# Shaping a nanobody against EspD

The target is EspD, a mycobacterial secretion protein. The site combines a loop rich in proline and acidic residues, a short strand and one face of a helix.

Target sequence: MNSPFDNAERDDMEALDFSAPEAPYDDEPPVPVFTVANPPGTVTVTAFMDGRVKEIELSPRATELTEYELADEIVVIAGLATQEAKSAQYAFMLEGMRDQGHDDAATRDFLARDLDLPTPEEARRARADLFATRYSGDHV

Starting nanobody sequence: QLQLVESGGGLVQAGGSLRLSCTASGSSFAMGWFRQGPGKEREFVAYIFKSSGITYYADSVKGRFTISRDNAKNTLYLQMNSLKSEDTAVYYCAAPLSFSFGSDVWGKGTRVTVSS

Computed backbone of the complex, before any changes:
Amino acid sequence: MNSPFDNAERDDMEALDFSAPEAPYDDEPPVPVFTVANPPGTVTVTAFMDGRVKEIELSPRATELTEYELADEIVVIAGLATQEAKSAQYAFMLEGMRDQGHDDAATRDFLARDLDLPTPEEARRARADLFATRYSGDHV
Amino acid sequence: QLQLVESGGGLVQAGGSLRLSCTASGSSFAMGWFRQGPGKEREFVAYIFKSSGITYYADSVKGRFTISRDNAKNTLYLQMNSLKSEDTAVYYCAAPLSFSFGSDVWGKGTRVTVSS
């Protein structure tokens, strides 16, 4: 019936989706996701490539934290998952623009300056630094 | 149009290994593996970029699965080690159609069954 969809970037049009009998692949297409767990394994956050949080998973040991400590831990780990996802977006855009013949240096500058996306190396470094600082006395 | 054909699926015992292949009819700047287990939604497994070779893995497969590609043959691989029953799924090869995520070309899939 309605075969391939006409477009995919109409966020304003999503307000109209519940009136249409759309296919079940509307809100969560099968796209890459990015997961970060804290070293103790009590908090695991998964993010979409655009940086939105998809899922937060808590282990039973999370009850060993106060509610305040747990909330703080969730915010920290969600930030790392979002940063990992955005760095993957950086790599995706860079590789796609390169494939179309665009200049690497110009593309990198645009992604960093105009879109404020971290590089994969920056994201890896930020996670490593945070883990070393936050969990230095806890990791075994 | 870009076409993707997976192969290498089969029955394997838990703890075993299996290597999947995906042959593409042309080049793409990125390729990845997704899977759909019984009664589950299709989920991300691994992704690799053509030029940089940067890879990403779903948390559930990190350390056990290795994605790679042979750019000269337009072939994508997934080496799966230490397989678990939870890895039972149809595995799909995918490549982007555009810069918009979620707009991918998909293969027909290859079935992997992990028995206990």

Residues are numbered sequentially along each chain, not by an antibody scheme. On the target, the loop runs from Tyr25 to Val33, the strand holds Phe34 and Thr35, and the helical face spans Ala88 to Gln100. Another loop supplies Met49.

Every structure and binding outcome here is a computed prediction, not a measurement. Each variant is compared with the parent sequence, meaning the best design up to that point.

## F29L and S98I

Binder Phe29 rests against target Phe92, Glu95, Gly96 and Asp99, while binder Ser98 grazes Phe92. Is it true that this variant and its parent bind about equally?

No, the variant is predicted to bind far worse and is dropped. It has no reliable pose, so contacts cannot show which change is responsible.

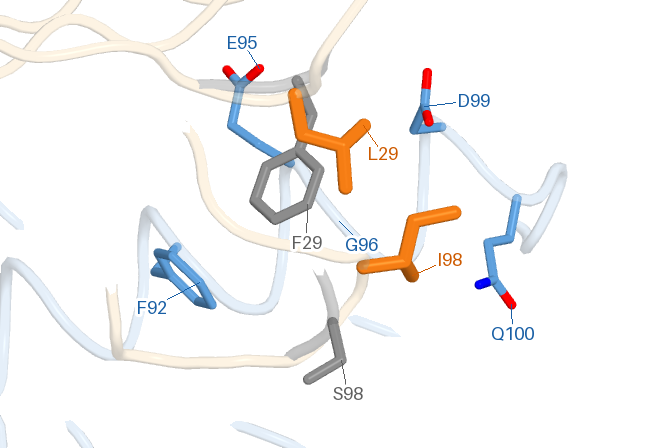
F29L and S98I are laid onto the parent's pose near target Phe92, Glu95 and Asp99, with old side chains gray, new ones orange and target residues blue. Each close-up shows one of several predicted models, with close polar atoms joined by dashes; the description keeps to bonds found in a majority of the models.

## F49L and D104Y

Binder Phe49 sits against Ala91, Phe92 and Glu95 of the target helix, and binder Asp104 just reaches target Pro30. Does the nanobody bind better with both changes?

Yes, far better in the prediction, and this variant becomes the parent sequence. Leu49 keeps the same helix contacts, while Tyr104 hydrogen-bonds to the backbone of Pro30. Binder Ala30 meets target Phe92 and binder Lys50 gains a backbone hydrogen bond to Glu95, though binder Ser51 stops packing against target Arg98. The smaller leucine may seat the helix better, and tyrosine removes a negative charge near an acidic loop, but their contributions cannot be separated.

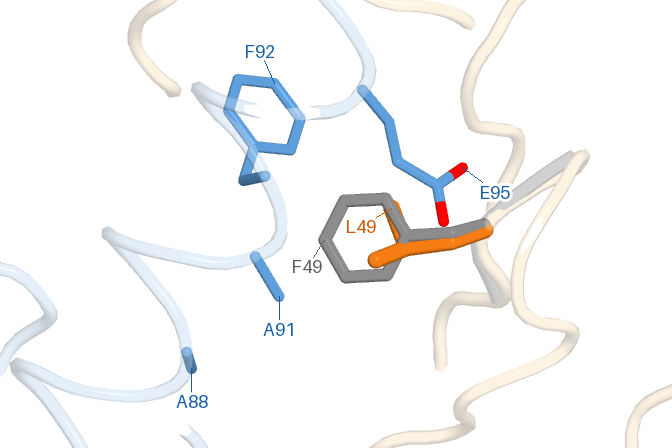
F49L is shown beside target Ala88, Ala91, Phe92 and Glu95.

## F29T and S98L

Binder Phe29 covers target Phe92, Glu95, Gly96 and Asp99, and binder Ser98 brushes Phe92. Do these changes help or hurt?

They hurt predicted binding badly, and the parent stays. Thr29 keeps the same neighbors, now hydrogen-bonding to Asp99, while Leu98 only skims target Gln100. Binder Ser51 loses a hydrogen bond to target Arg98. A small polar side chain may be a poor substitute for a broad ring, although Leu98 could also be at fault.

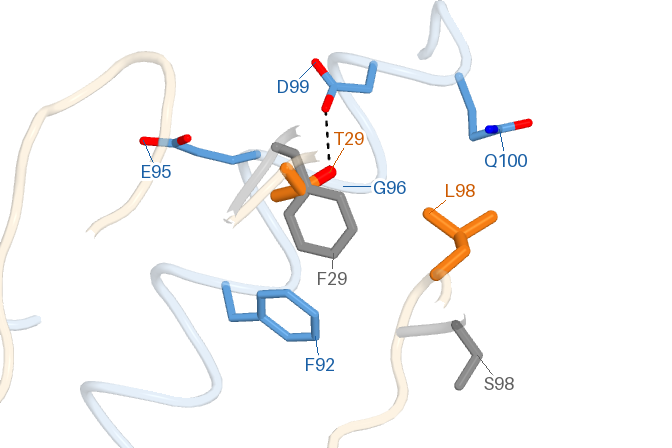
F29T and S98L appear near target Phe92, Asp99 and Gln100, with the parent laid onto the new pose.

## L49F and L97P

Binder Leu49 contacts target Ala91, Phe92 and Glu95, whereas binder Leu97 has no lasting contact. Is this variant a weaker or stronger partner?

Much weaker, the model suggests, so it is set aside. No dependable pose emerges. Restoring phenylalanine may crowd the helix, or proline may distort the binder loop that carries Phe99 and Phe101.

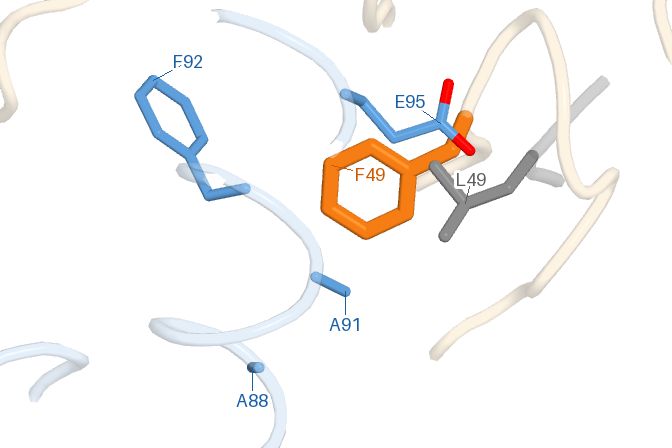
L49F is shown with target Ala88, Ala91, Phe92 and Glu95.

## L49F and S98L

Binder Leu49 lies against target Ala91, Phe92 and Glu95, with binder Ser98 at the edge of Phe92. With both replaced, would binding get stronger?

No, it is expected to weaken sharply, and the parent is kept. Again the pose is uncertain. The shared L49F casts suspicion on phenylalanine, but S98L also appears in an earlier loss.

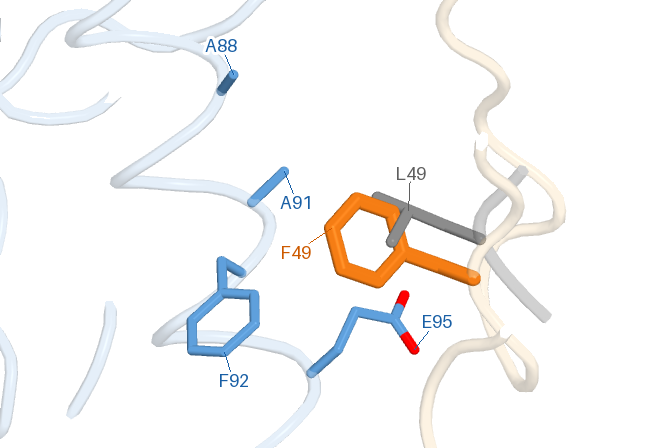
L49F faces target Ala91, Phe92 and Glu95.

## S52R and F101W

Binder Ser52 hydrogen-bonds to target Glu95 through both backbone and side chain. Binder Phe101 nestles among target Pro32, Met49 and Phe92. Would these changes tighten or loosen the grip?

Likely neither: predicted binding is about the same, and the parent stays. Arg52 makes no stable contact, and Trp101 keeps only Met49. New contacts may compensate, as binder Ser51 hydrogen-bonds to Glu95, binder Lys50 forms a salt bridge with target Asp99, and binder Tyr47 reaches Met49.

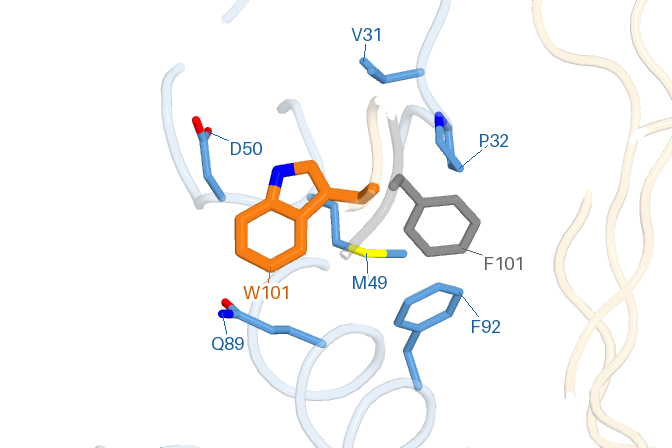
F101W is shown among target Val31, Pro32, Met49 and Phe92.

## L49I and S52G

Binder Leu49 touches target Ala91, Phe92 and Glu95, and binder Ser52 hydrogen-bonds to that glutamate. True or false: the variant binds about as well as its parent?

False; its computed binding is far worse, and it is discarded. There is no trustworthy pose to inspect. Isoleucine branches closer to the backbone than leucine and may fit poorly, while glycine removes a hydroxyl and adds flexibility.

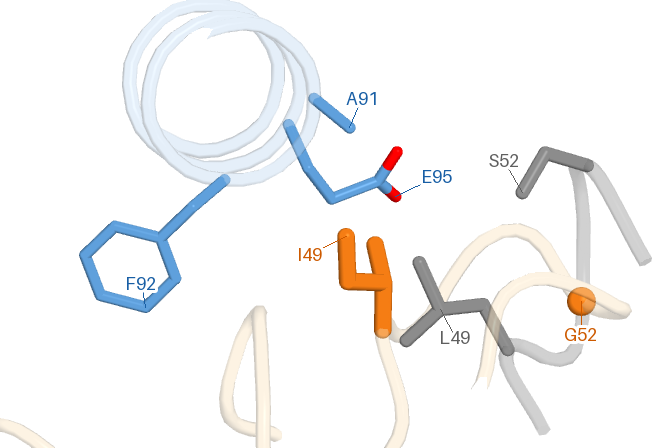
L49I and S52G appear beside target Ala91, Phe92 and Glu95.

## S52M and S98G

Binder Ser52 hydrogen-bonds to target Glu95, and binder Ser98 lightly touches target Phe92. Is binding better with both serines replaced?

No, it is predicted to be far worse, so neither change is kept. Met52 retains the backbone bond to Glu95 and leans on target Ala91 and Leu94, but the side-chain bond is gone. The pose moves, and binder Lys50 loses its backbone bond to Glu95. Poorer anchoring there, or a loop loosened by glycine, could explain the loss.

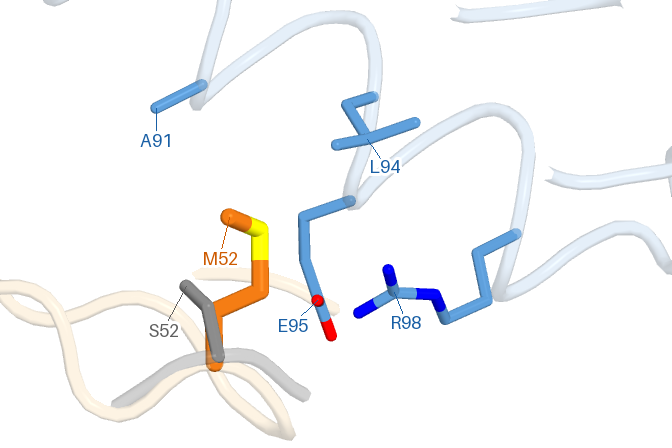
S52M is shown near target Ala91, Leu94 and Glu95, with the parent laid onto the new pose.

## Y56K and F101I

Binder Tyr56 rests on target Phe34 and Ala88, and binder Phe101 on target Pro32, Met49 and Phe92. Does replacing these rings help or hurt?

It hurts in the model, and the parent stands. Lys56 keeps Phe34 and hydrogen-bonds to the backbone of target Val33, but gives up Ala88. Binder Asp59 also leaves target Thr35. Ile101 retains the old contacts and adds target Val31, so the cost may lie mainly in losing the tyrosine's flat surface.

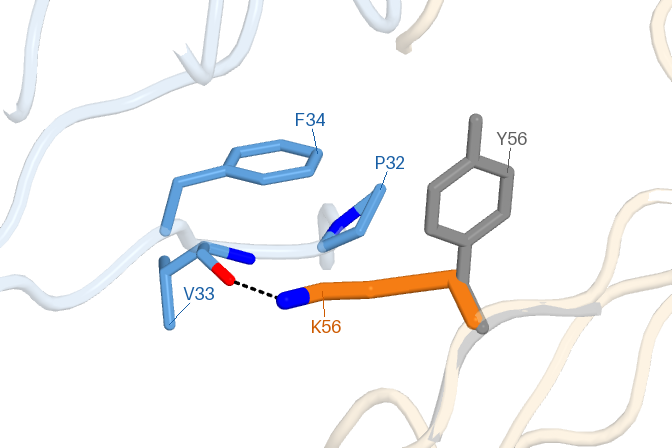
Y56K appears by target Pro32, Val33 and Phe34, with the parent laid onto the new pose.

## K50R and F101M

Binder Lys50 makes a backbone hydrogen bond to target Glu95, while binder Phe101 contacts target Pro32, Met49 and Phe92. Is this variant a weaker or stronger partner?

Apparently neither, by the prediction, so the parent remains. Arg50 keeps the backbone bond and adds a salt bridge to target Asp99, with no evident net benefit. Met101 reaches the same residues as phenylalanine, suggesting that a flexible hydrophobic chain can stand in for the ring.

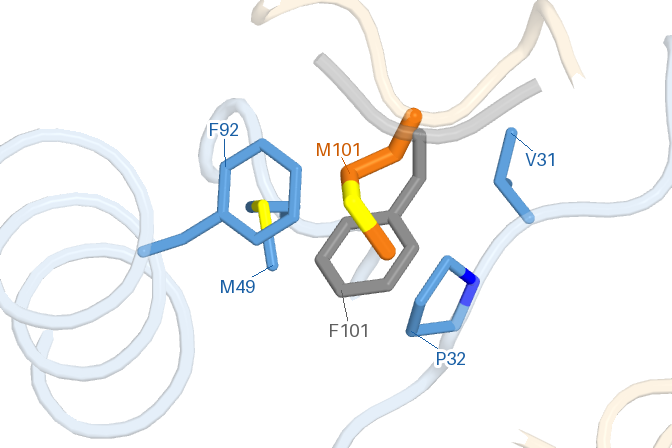
F101M is shown with target Val31, Pro32, Met49 and Phe92.

## L49Y and S52R

Binder Leu49 meets target Ala91, Phe92 and Glu95, and binder Ser52 hydrogen-bonds to Glu95. If the nanobody carried these larger residues, would binding strengthen?

No, modelled binding weakens greatly, and the variant is dropped. In a shifted pose, Tyr49 lies farther along the helix at target Glu95, Gly96 and Asp99, and Arg52 also touches Asp99. Binder Phe34 loses target Pro30, and binder Phe44 and Tyr47 lose target Pro32. Since S52R is tolerated in another pairing, the bulky tyrosine is the likelier cause.

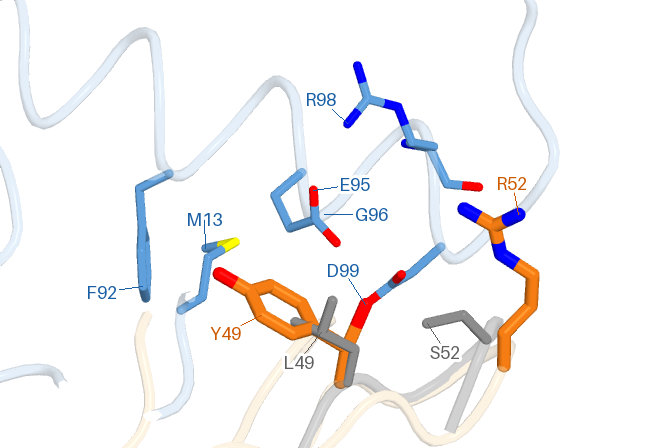
L49Y and S52R appear near target Glu95, Gly96 and Asp99, with the parent laid onto the new pose.

## L49V and Y104F

Binder Leu49 presses on target Ala91, Phe92 and Glu95, and binder Tyr104 hydrogen-bonds to the backbone of target Pro30. Would trimming both tighten or loosen the grip?

Loosen it, by a wide predicted margin, so the parent is retained. The variant cannot be placed with confidence. Valine may be too short to reach the helix, and phenylalanine lacks tyrosine's hydrogen-bonding hydroxyl.

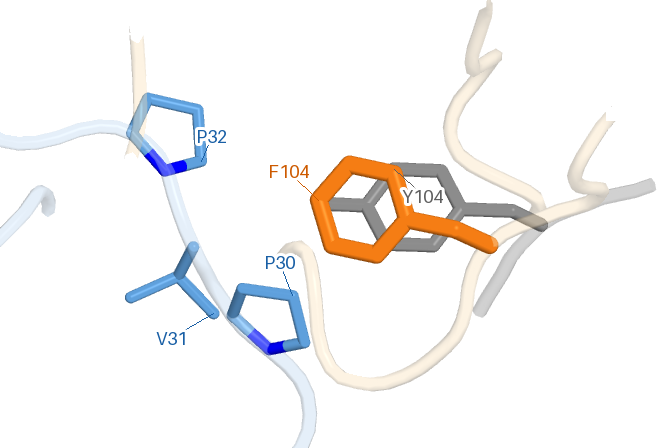
Y104F is shown beside target Pro30, Val31 and Pro32.

## P96L and L97I

Binder Pro96 contacts target Phe92, while binder Leu97 has no consistent partner. Is it true that variant and parent bind about equally?

No, the variant is predicted to bind better and becomes the parent sequence. Leu96 spans target Pro30, Val31 and Phe92, and Ile97 grazes target Gln100. As the pose adjusts, binder Tyr47 gains Pro30 and Val31, including a hydrogen bond to the Pro30 backbone. Some contacts lapse, among them binder Phe29 with Phe92. Leucine's bridge between loop and helix plausibly drives the gain, though it is not tested alone.

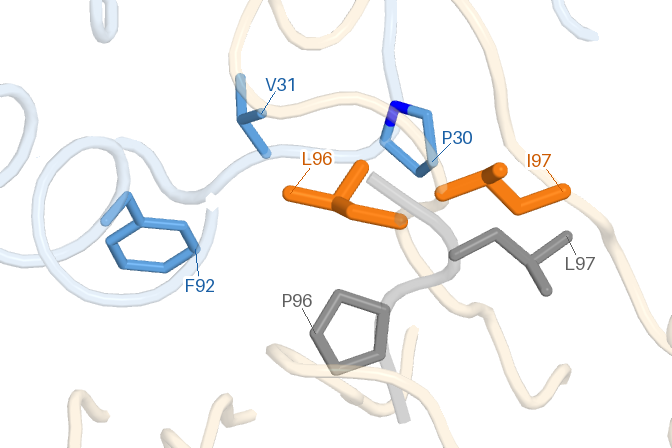
P96L and L97I are shown with target Pro30, Val31 and Phe92.

## S51W and S52T

Binder Ser51 and Ser52 both make backbone hydrogen bonds to target Glu95, and Ser52 also uses its hydroxyl. Does the nanobody bind better with these changes?

No, far worse by the calculation, and the parent stays. No pose is reliable, but the added bulk may disturb the small turn that holds Glu95.

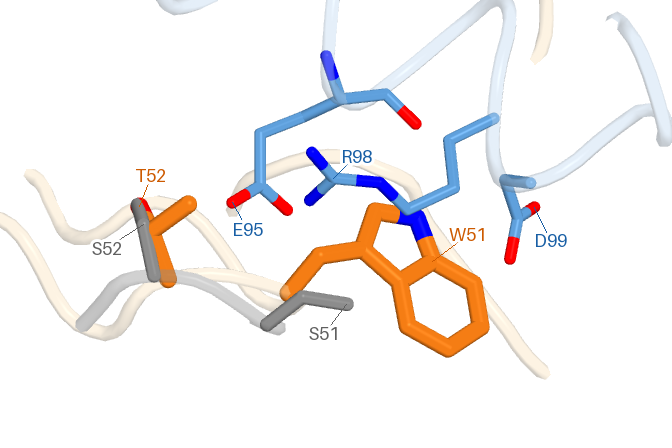
S51W and S52T are laid onto the parent's pose near target Glu95, Arg98 and Asp99.

## L49M and S98Q

Binder Leu49 sits on target Ala91, Phe92 and Glu95, and binder Ser98 now brushes target Gln100. Do longer side chains help or hurt?

They hurt predicted binding severely and are not kept. Met49 holds only Phe92, and Gln98 finds no steady partner. The pose shifts, separating binder Leu96, Phe99 and Phe101 from target Val31, Gln100 and Pro29, respectively. Either change might unseat this binder loop.

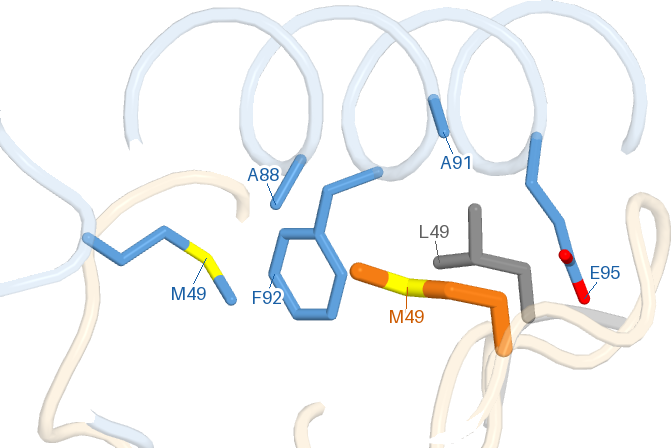
L49M is shown near target Ala88, Ala91, Phe92 and Glu95.

## L49F and I97P

Binder Leu49 contacts target Ala91, Phe92 and Glu95, while binder Ile97 just reaches target Gln100. Is this variant a weaker or stronger partner?

Much weaker, the prediction indicates, so the parent stands. No clear pose is found. The result echoes the earlier pairing of Phe49 with Pro97, suggesting that Leu96 cannot rescue it.

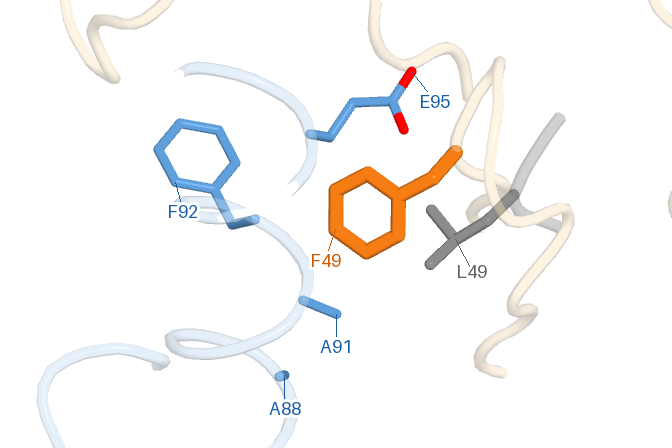
L49F appears against target Ala88, Ala91, Phe92 and Glu95.

## I97L and Y104D

Binder Ile97 skims target Gln100, and binder Tyr104 now lies on target Pro29 and Pro30. If both returned to their starting identities, would binding get stronger?

No, it is expected to weaken, and the parent is kept. Neither restored residue holds a steady contact. The pose moves, and binder Tyr47 loses target Pro30 and Val31, although binder Arg42 regains Pro30. Aspartate probably suits this acidic, proline-rich loop less well than an aromatic ring does.

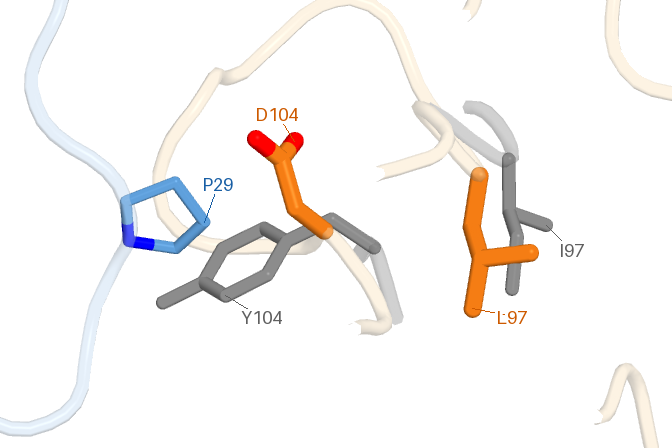
I97L and Y104D are shown with target Pro29, the parent laid onto the new pose.

## Which design comes out best?

It carries F49L, P96L, L97I and D104Y. It is predicted to bind far better than the starting nanobody, and its interface is modelled with confidence.

Final sequence: QLQLVESGGGLVQAGGSLRLSCTASGSSFAMGWFRQGPGKEREFVAYILKSSGITYYADSVKGRFTISRDNAKNTLYLQMNSLKSEDTAVYYCAALISFSFGSYVWGKGTRVTVSS

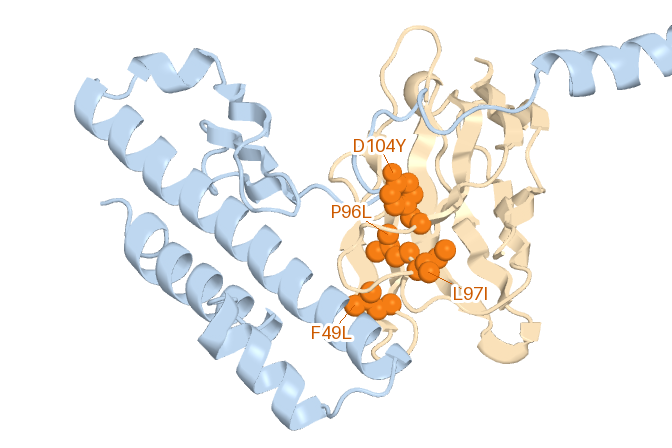
The final complex shows the target in pale blue and the binder in pale orange, with side chains that differ from the start as orange spheres.

## What does EspD want from a binder?

The predictions favor a hydrophobic surface joining the target's proline-rich loop to Phe92 on its helix. Binder Tyr47, Leu96 and Phe101 touch both regions. Binder Phe34, Phe44, Tyr104 and Trp106 add rings along the loop, Phe29 and Phe99 cover the helix, and Tyr56 links helix to strand. Binder position 101 seems accommodating, accepting methionine or tryptophan in paired changes.

At binder position 49, the predictions favor leucine against target Ala91, Phe92 and Glu95. Every variant replacing it with phenylalanine, tyrosine, isoleucine, valine or methionine fares far worse, though each carries a second change.

The favored polar contacts come from binder Ser51 and Ser52, small residues that hydrogen-bond to target Glu95, although Ser52 appears replaceable when its neighbors compensate. Positively charged binder Lys50 and Arg42 pair with target Asp99 and Asp26.

With the same caution about paired changes, the predictions argue against proline at binder position 97, aspartate at 104, bulk at 51, replacing Ser98, and removing the rings at 29 or 56. They favor preserving the fit across both loop and helix over gaining an isolated hydrogen bond or salt bridge.